# Fitting a minibinder to ribosomal protein bS20c

The binder covered a helical surface of bS20c, a small ribosomal subunit protein from diatoms (Bacillariophyta), where hydrophobic side chains lay among lysines and arginines. All structures and binding effects here were predicted by modeling, not measured.

Target: MANSKSAVKRIRINKRNRLQNRFYKSSVKTLSKMFLKRLDEYKISQNPNDKFKAQILLSTLYSLIDKACKKNVFPKNQAARKKSQLALKLKNT

Starting binder: DDDDDDDDDDDDDDDDDDDDDDRRILYKIISILANAFVNRQMYRRRGDDGNPDGADRALEQAIDYARGYVKKKGVSDEVQEKVERYFDFFLD

Here is the predicted structure of the unmutated complex.
Amino acid sequence: MANSKSAVKRIRINKRNRLQNRFYKSSVKTLSKMFLKRLDEYKISQNPNDKFKAQILLSTLYSLIDKACKKNVFPKNQAARKKSQLALKLKNT
Amino acid sequence: DDDDDDDDDDDDDDDDDDDDDDRRILYKIISILANAFVNRQMYRRRGDDGNPDGADRALEQAIDYARGYVKKKGVSDEVQEKVERYFDFFLD
Repeated sequence: MANSKSAVKRIRINKRNRLQNRFYKSSVKTLSKMFLKRLDEYKISQNPNDKFKAQILLSTLYSLIDKACKKNVFPKNQAARKKSQLALKLKNT
Repeated sequence: DDDDDDDDDDDDDDDDDDDDDDRRILYKIISILANAFVNRQMYRRRGDDGNPDGADRALEQAIDYARGYVKKKGVSDEVQEKVERYFDFFLD
């Protein structure tokens, strides 16, 4: 009885964690693609508004990656690396 | 390359069930929401907007549009849940 109840709780937590991990990883991937696409558009247009929009997307990515790190989706080192790589791409544009 | 320390990309395999239409729907939804969110953040940072309610309404309208678009496309429950999480994320 106690092992059965504990096993049910563990199964439910594991399913929630898998769905949460999928969400954060997919969202970081998708927003990163949007950020890079916005940077490529800025390279062509040279419109300051496009660069500013990319900066806001980077800020959104930082927040999303930090939330994912807080939820243990990304290790702290991986989260810092992802943020640094994205920031470098903006700086080089 | 700088790839080496963390090779835990196998969790990304979960979108194997996403077909091309579901990926296009999700990308479109997040693009609409991200653009509306970006515009709201631009107005909030600049502080020169004479109509701050307009930027907040535009985000709400983008969410309403996205909700209707997803319903019209008839997406899976998993995709629907992902879309609702995007709404929560951008609304905070």

Each round edited the baseline, the best binder so far, and only improvements were carried forward.

## Helices 2 and 4 and the acidic first helix

Round 1 changed arginine 85 to methionine in helix 4, where the arginine had only grazed target Gln20 and Phe23. The variant was predicted to bind more strongly, and it became the baseline. Met85 settled against Phe23, suggesting that a flexible, nonpolar chain suited the ring, even though binder Asp12 lost a salt bridge to target Lys29.

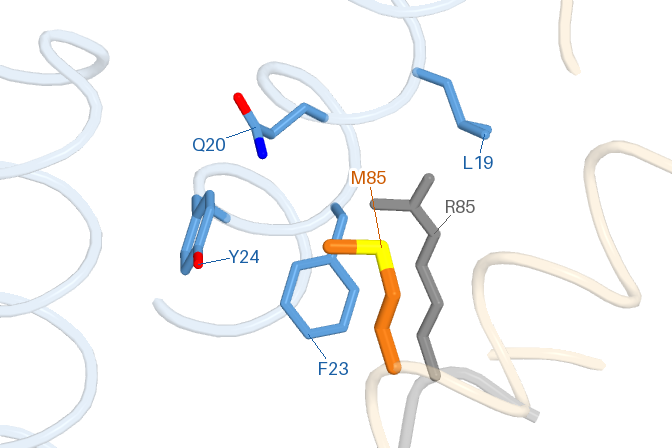
Arginine 85 to methionine near Leu19, Gln20 and Phe23, with the old side chain gray, the new one orange and target residues blue. Throughout, dashed lines are the polar contacts of just the one model drawn; some don't hold up in repeat predictions, and the text doesn't count them.

Round 2 changed phenylalanine 37 to arginine in helix 2, replacing a ring that rested on target Ile56. Predicted affinity stayed about the same. Arg37 met target Thr60 instead, perhaps trading one modest contact for another.

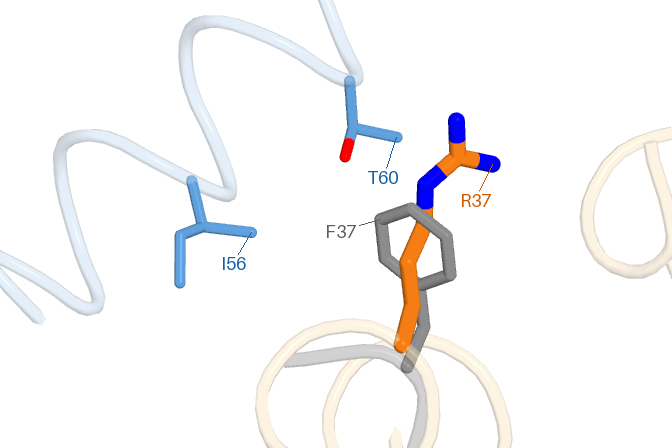
Phenylalanine 37 to arginine near target Ile56 and Thr60.

Round 3 combined isoleucine 30 to threonine with glutamate 81 to glutamine. The isoleucine had touched target Ser27, Thr30 and Leu31, and the glutamate target Leu19. Against the baseline, the pair roughly tied on predicted binding. The new threonine reached only the target's Thr30, while Gln81 kept Leu19, so neither the lost bulk nor the charge seemed essential.

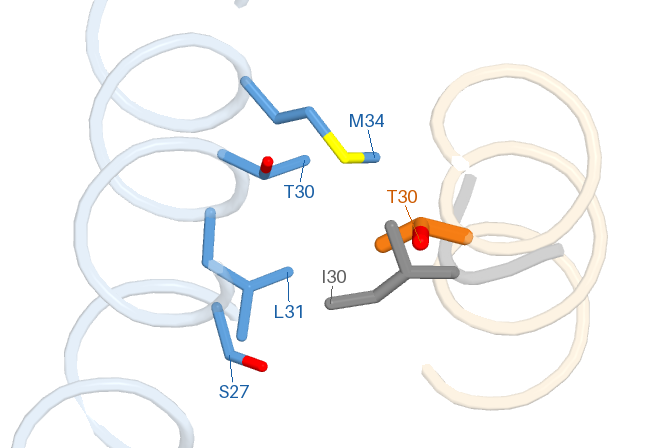
Isoleucine 30 to threonine near target Ser27, Thr30 and Leu31.

Round 4 changed leucine 26 to phenylalanine, at a helix 2 position without lasting target contact. The prediction was worse binding. The ring reached target Phe23, and binder Asp6 lost a salt bridge to target Arg81. That bridge had also vanished harmlessly in rounds 2 and 3, so the contacts did not explain the decline.

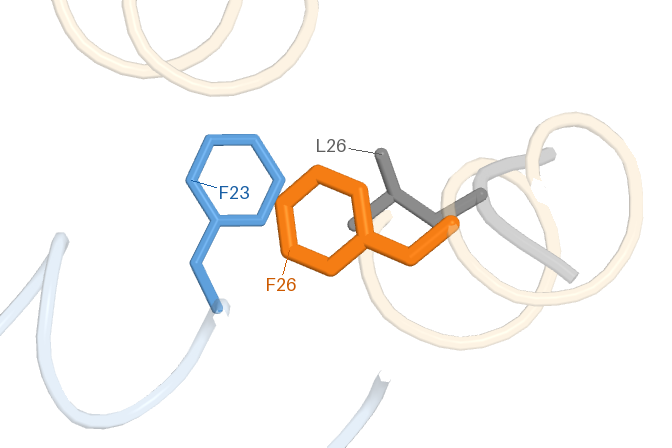
Leucine 26 to phenylalanine near target Phe23.

Round 5 paired aspartate 15 to phenylalanine with glutamate 78 to aspartate. The former residue had a salt bridge to target Arg22, and the latter touched target Leu19. When modeled, the complex was essentially unaffected. Phe15 leaned on target Lys25 and Asp78 kept Leu19, so the bridge appeared replaceable.

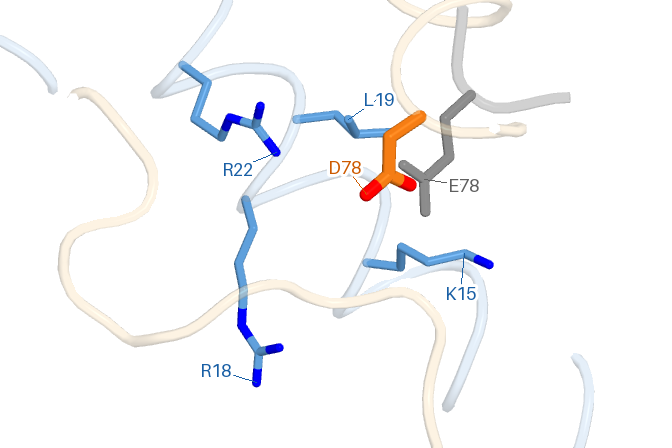
Glutamate 78 to aspartate near target Lys15, Leu19 and Arg22.

Round 6 changed aspartate 15 to leucine and valine 38 to isoleucine. The aspartate had paired with target Arg22, while the valine sat against target Lys53, Ile56 and Leu57. Relative to the baseline, the edits strengthened the predicted association, and both were kept. Leu15 found no stable partner, while Ile38 retained the valine's neighbors. Its extra carbon may have filled that patch better, though neither edit was tried alone.

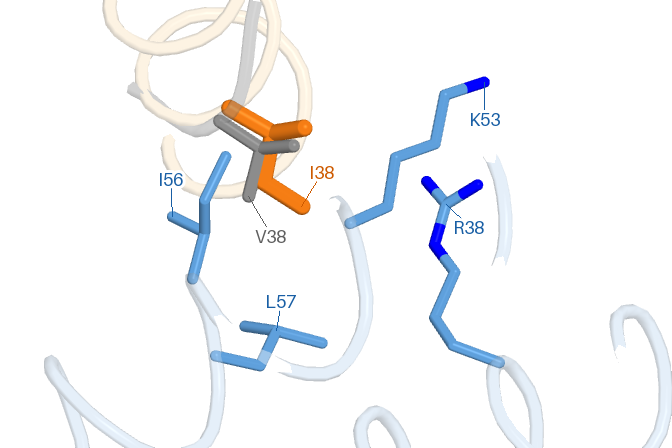
Valine 38 to isoleucine near target Lys53, Ile56 and Leu57.

## The middle of the interface

Round 7 combined leucine 26 to phenylalanine with serine 31 to isoleucine. The leucine had no consistent partner, and the serine brushed target Met34. This variant was predicted to bind less strongly. Phe26 made no lasting contact and Ile31 still only skimmed Met34, so the added bulk apparently bought nothing.

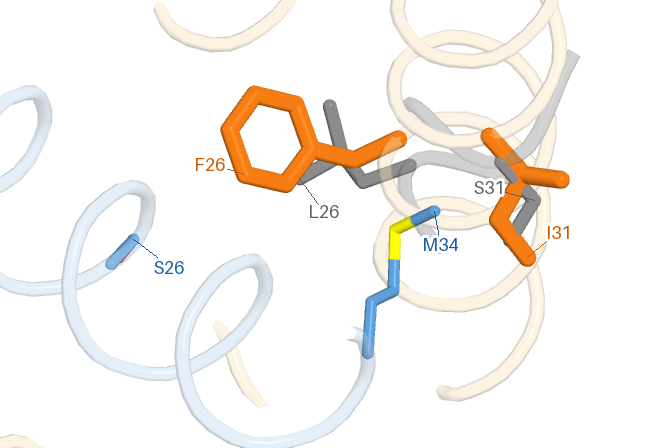
Serine 31 to isoleucine and leucine 26 to phenylalanine near target Ser26 and Met34.

Round 8 changed isoleucine 30 to threonine, tyrosine 69 to lysine and aspartate 92 to glutamine. The isoleucine had touched target Thr30 and Leu31, the tyrosine had no regular target contact, and the aspartate had a salt bridge to target Lys67. Predicted affinity went down. The threonine lost Leu31, Lys69 stayed uninvolved, and Gln92 hardly reached Lys67. Since the threonine had been tolerated earlier, the broken bridge was a plausible cause.

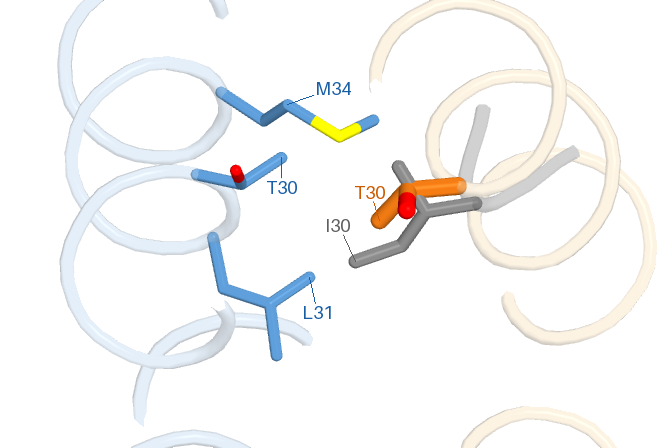
Isoleucine 30 to threonine near target Thr30, Leu31 and Met34.

Round 9 paired isoleucine 30 to threonine with tyrosine 86 to alanine. The isoleucine again started against target Thr30 and Leu31, while the tyrosine lay on target Phe23 and hydrogen-bonded to target Ser27. Against the baseline, the pair won on predicted binding, and both edits were carried forward. The threonine kept only target Thr30, and Ala86 only Phe23. Lost contacts did not explain the gain, but smaller side chains may have let the helices seat more comfortably.

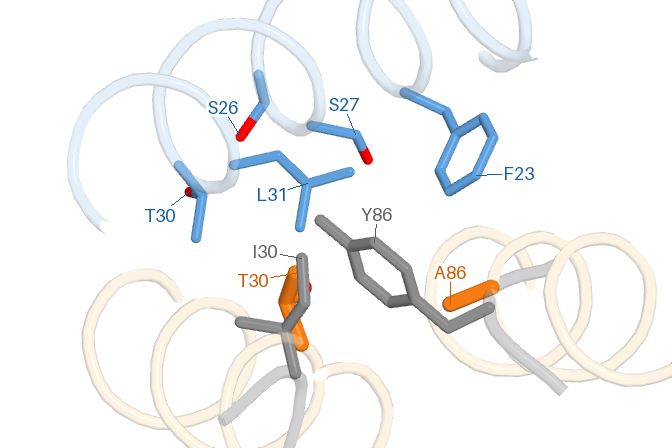
Isoleucine 30 to threonine and tyrosine 86 to alanine near target Phe23, Ser27, Thr30 and Leu31.

## The far ends of helices 2 and 4

Round 10 changed arginine 45 to leucine and phenylalanine 90 to aspartate. The arginine had hydrogen-bonded to target Asn49 and rested on target Phe52, while the phenylalanine grazed target Leu31 and Thr60. The computed verdict was much worse binding. No reliable placement emerged, so new contacts could not be read. A charge in hydrophobic surroundings at position 90 was one possible cause.

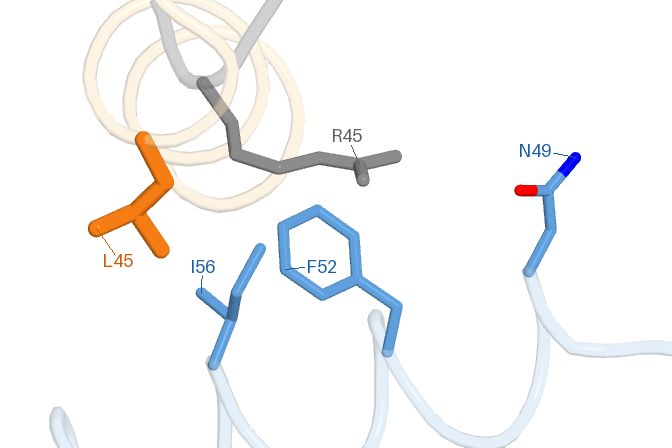
Arginine 45 to leucine near target Asn49 and Phe52.

Round 11 combined aspartate 7 to asparagine with phenylalanine 89 to alanine. The aspartate had no fixed partner, whereas the ring nestled among target Thr60, Ser63, Leu64 and Lys67. The modeled complex was destabilized. Asn7 stayed free, Ala89 touched target Phe23 and made a backbone hydrogen bond to Lys67, and binder Phe37 left target Ile56. Alanine was probably too small to fill the ring's site.

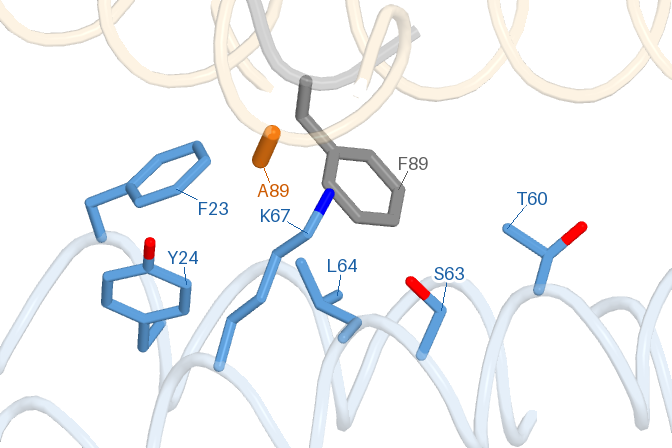
Phenylalanine 89 to alanine near target Phe23, Thr60, Leu64 and Lys67.

Round 12 changed arginine 45 to histidine, replacing the partner of target Asn49 and Phe52. Relative to the baseline, this left the predicted association about the same. His45 kept Phe52 without the hydrogen bond to Asn49, so that bond seemed dispensable.

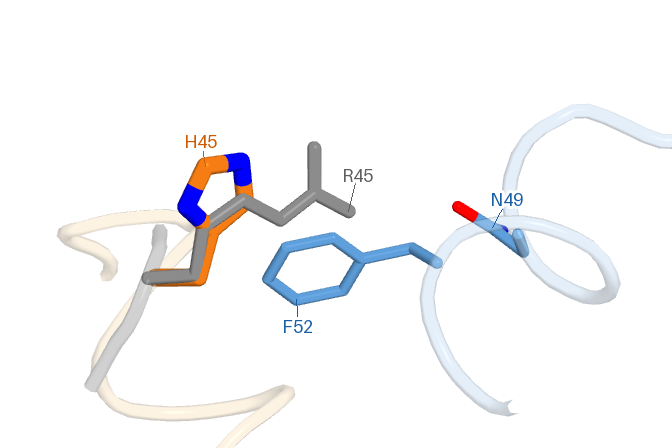
Arginine 45 to histidine near target Asn49 and Phe52.

Round 13 changed leucine 15 to isoleucine, methionine 42 to phenylalanine and phenylalanine 89 to arginine. In this baseline, Leu15 touched target Arg22, Met42 lay among target Asn49, Phe52, Lys53 and Ile56, and Phe89 occupied its site by target Leu64 and Lys67. The variant was expected to bind far less strongly, and its position on the target was uncertain. A rigid ring at 42 could have crowded its neighbors, or Arg89 could have repelled Lys67.

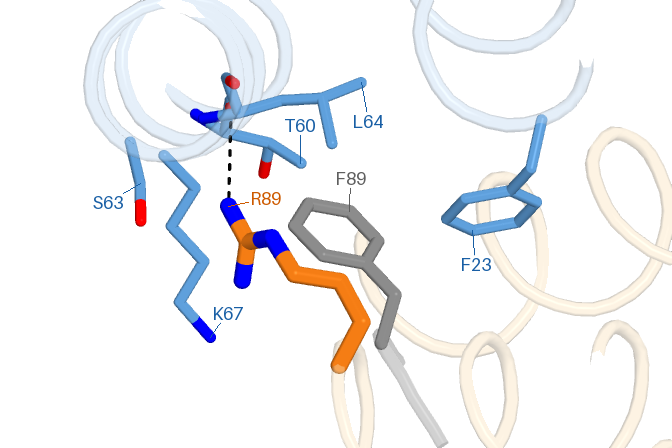
Phenylalanine 89 to arginine near target Thr60, Leu64 and Lys67.

## Around target Leu19 and Phe23

Round 14 changed aspartate 9 to glutamate, glutamate 81 to arginine and alanine 86 to glutamate. Asp9 had no lasting contact, Glu81 touched target Leu19, and Ala86 touched target Phe23. Predicted affinity fell. The binder shifted, Glu9 remained unengaged and Arg81 lost Leu19, although Glu86 kept Phe23 and hydrogen-bonded to target Ser27. Positive charge near a basic target, or renewed bulk at 86, may have been responsible.

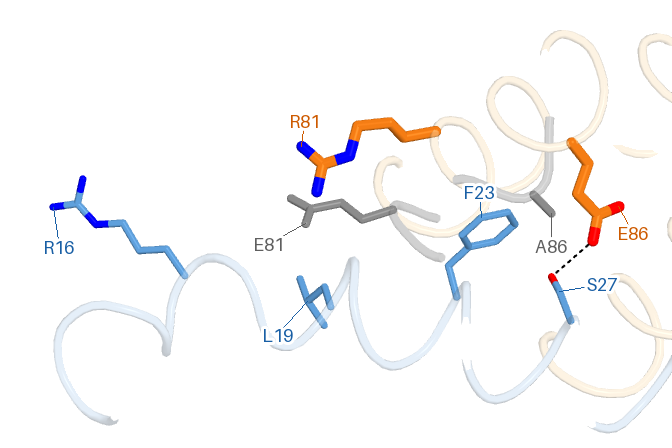
Alanine 86 to glutamate and glutamate 81 to arginine near target Leu19, Phe23 and Ser27.

Round 15 paired aspartate 13 to methionine with methionine 85 to serine. The aspartate had rested on target Arg22, and the methionine on target Leu19, Gln20 and Phe23. Against the baseline, the pair lost on predicted binding by a wide margin. Modeling gave no trustworthy arrangement. A short, polar serine presumably could not cover the methionine's patch, consistent with round 1, though the other edit may have contributed.

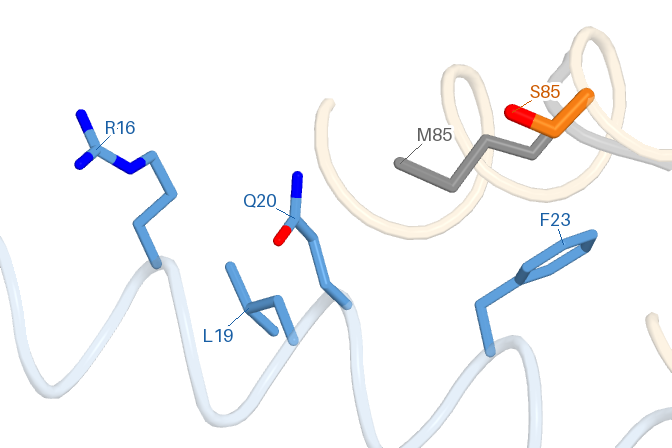
Methionine 85 to serine near target Leu19, Gln20 and Phe23.

Round 16 changed leucine 26 to phenylalanine, tyrosine 27 to arginine and serine 31 to methionine. Leu26 had no steady partner, Tyr27 lay against target Thr30, and Ser31 touched target Met34. The prediction was better binding, and this became the baseline. Phe26 met target Phe23 and Ser26, Arg27 only brushed Thr30, and Met31 rested on Met34. Binder Lys82 gained target Leu19 and Phe23, while Ala86 left Phe23. Because Phe26 had fared poorly before, any benefit probably depended on its companion edits or on room opened in round 9.

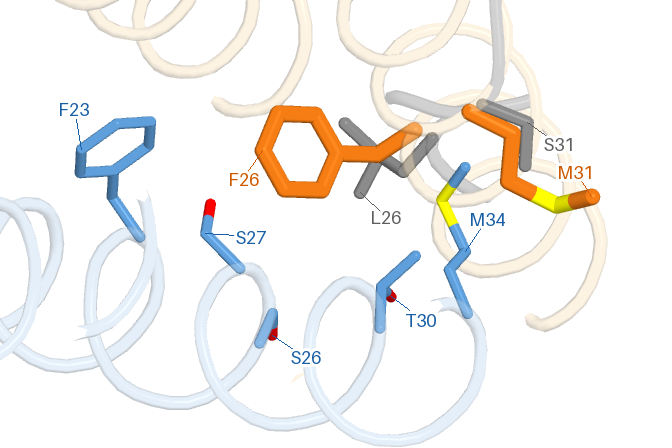
Leucine 26 to phenylalanine and serine 31 to methionine near target Phe23, Ser26 and Met34.

Round 17 combined glutamine 41 to glutamate with glutamate 78 to aspartate. Gln41 had touched target Ile56, while Glu78 touched target Leu19 and formed a salt bridge to target Arg22. The modeled complex was about as stable, so the baseline stood. Glu41 kept Ile56, and Asp78 kept Leu19 while pairing with target Lys15 instead, apparently an even exchange.

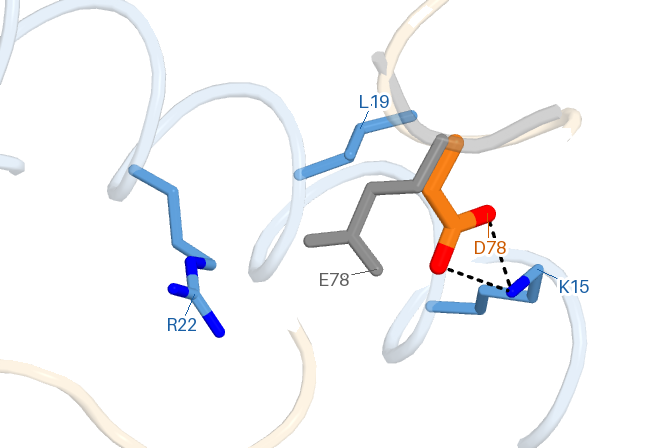
Glutamate 78 to aspartate near target Lys15, Leu19 and Arg22.

## What the target wants from a binder

The best design came from round 16 and carried the edits of rounds 1, 6, 9 and 16. It was predicted to bind far better than the start, with a confidently modeled interface.

Final binder: DDDDDDDDDDDDDDLDDDDDDDRRIFRKITMILANAFINRQMYRRRGDDGNPDGADRALEQAIDYARGYVKKKGVSDEVQEKVEMAFDFFLD

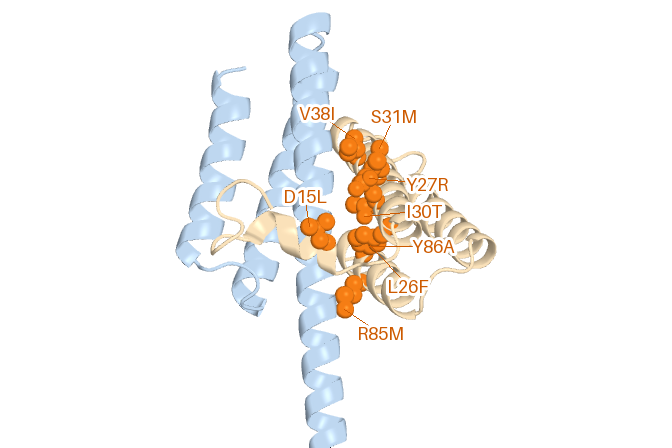
The final complex, with the target pale blue, the binder pale orange and side chains that differ from the start as orange spheres.

The predictions favored nonpolar binder side chains on three target patches: Met85 on Leu19 and Phe23, Phe89 by Thr60, Leu64 and Lys67, and Ile38 with Met42 along Phe52 to Leu57. Between them, they favored smaller residues at binder positions 30 and 86 as a pair, and Phe26 only in the company of Arg27 and Met31.

At the edges, acidic binder residues at 78 and 92 complemented the target's positive charges, while positions 37, 41 and 45 tolerated some substitution. The predictions argued against shrinking binder residues 85 or 89. Less certainly, since the edits came in groups, they disfavored charge at 86, 89 or 90, arginine at 81, a ring at 42, and giving up the salt bridge to target Lys67.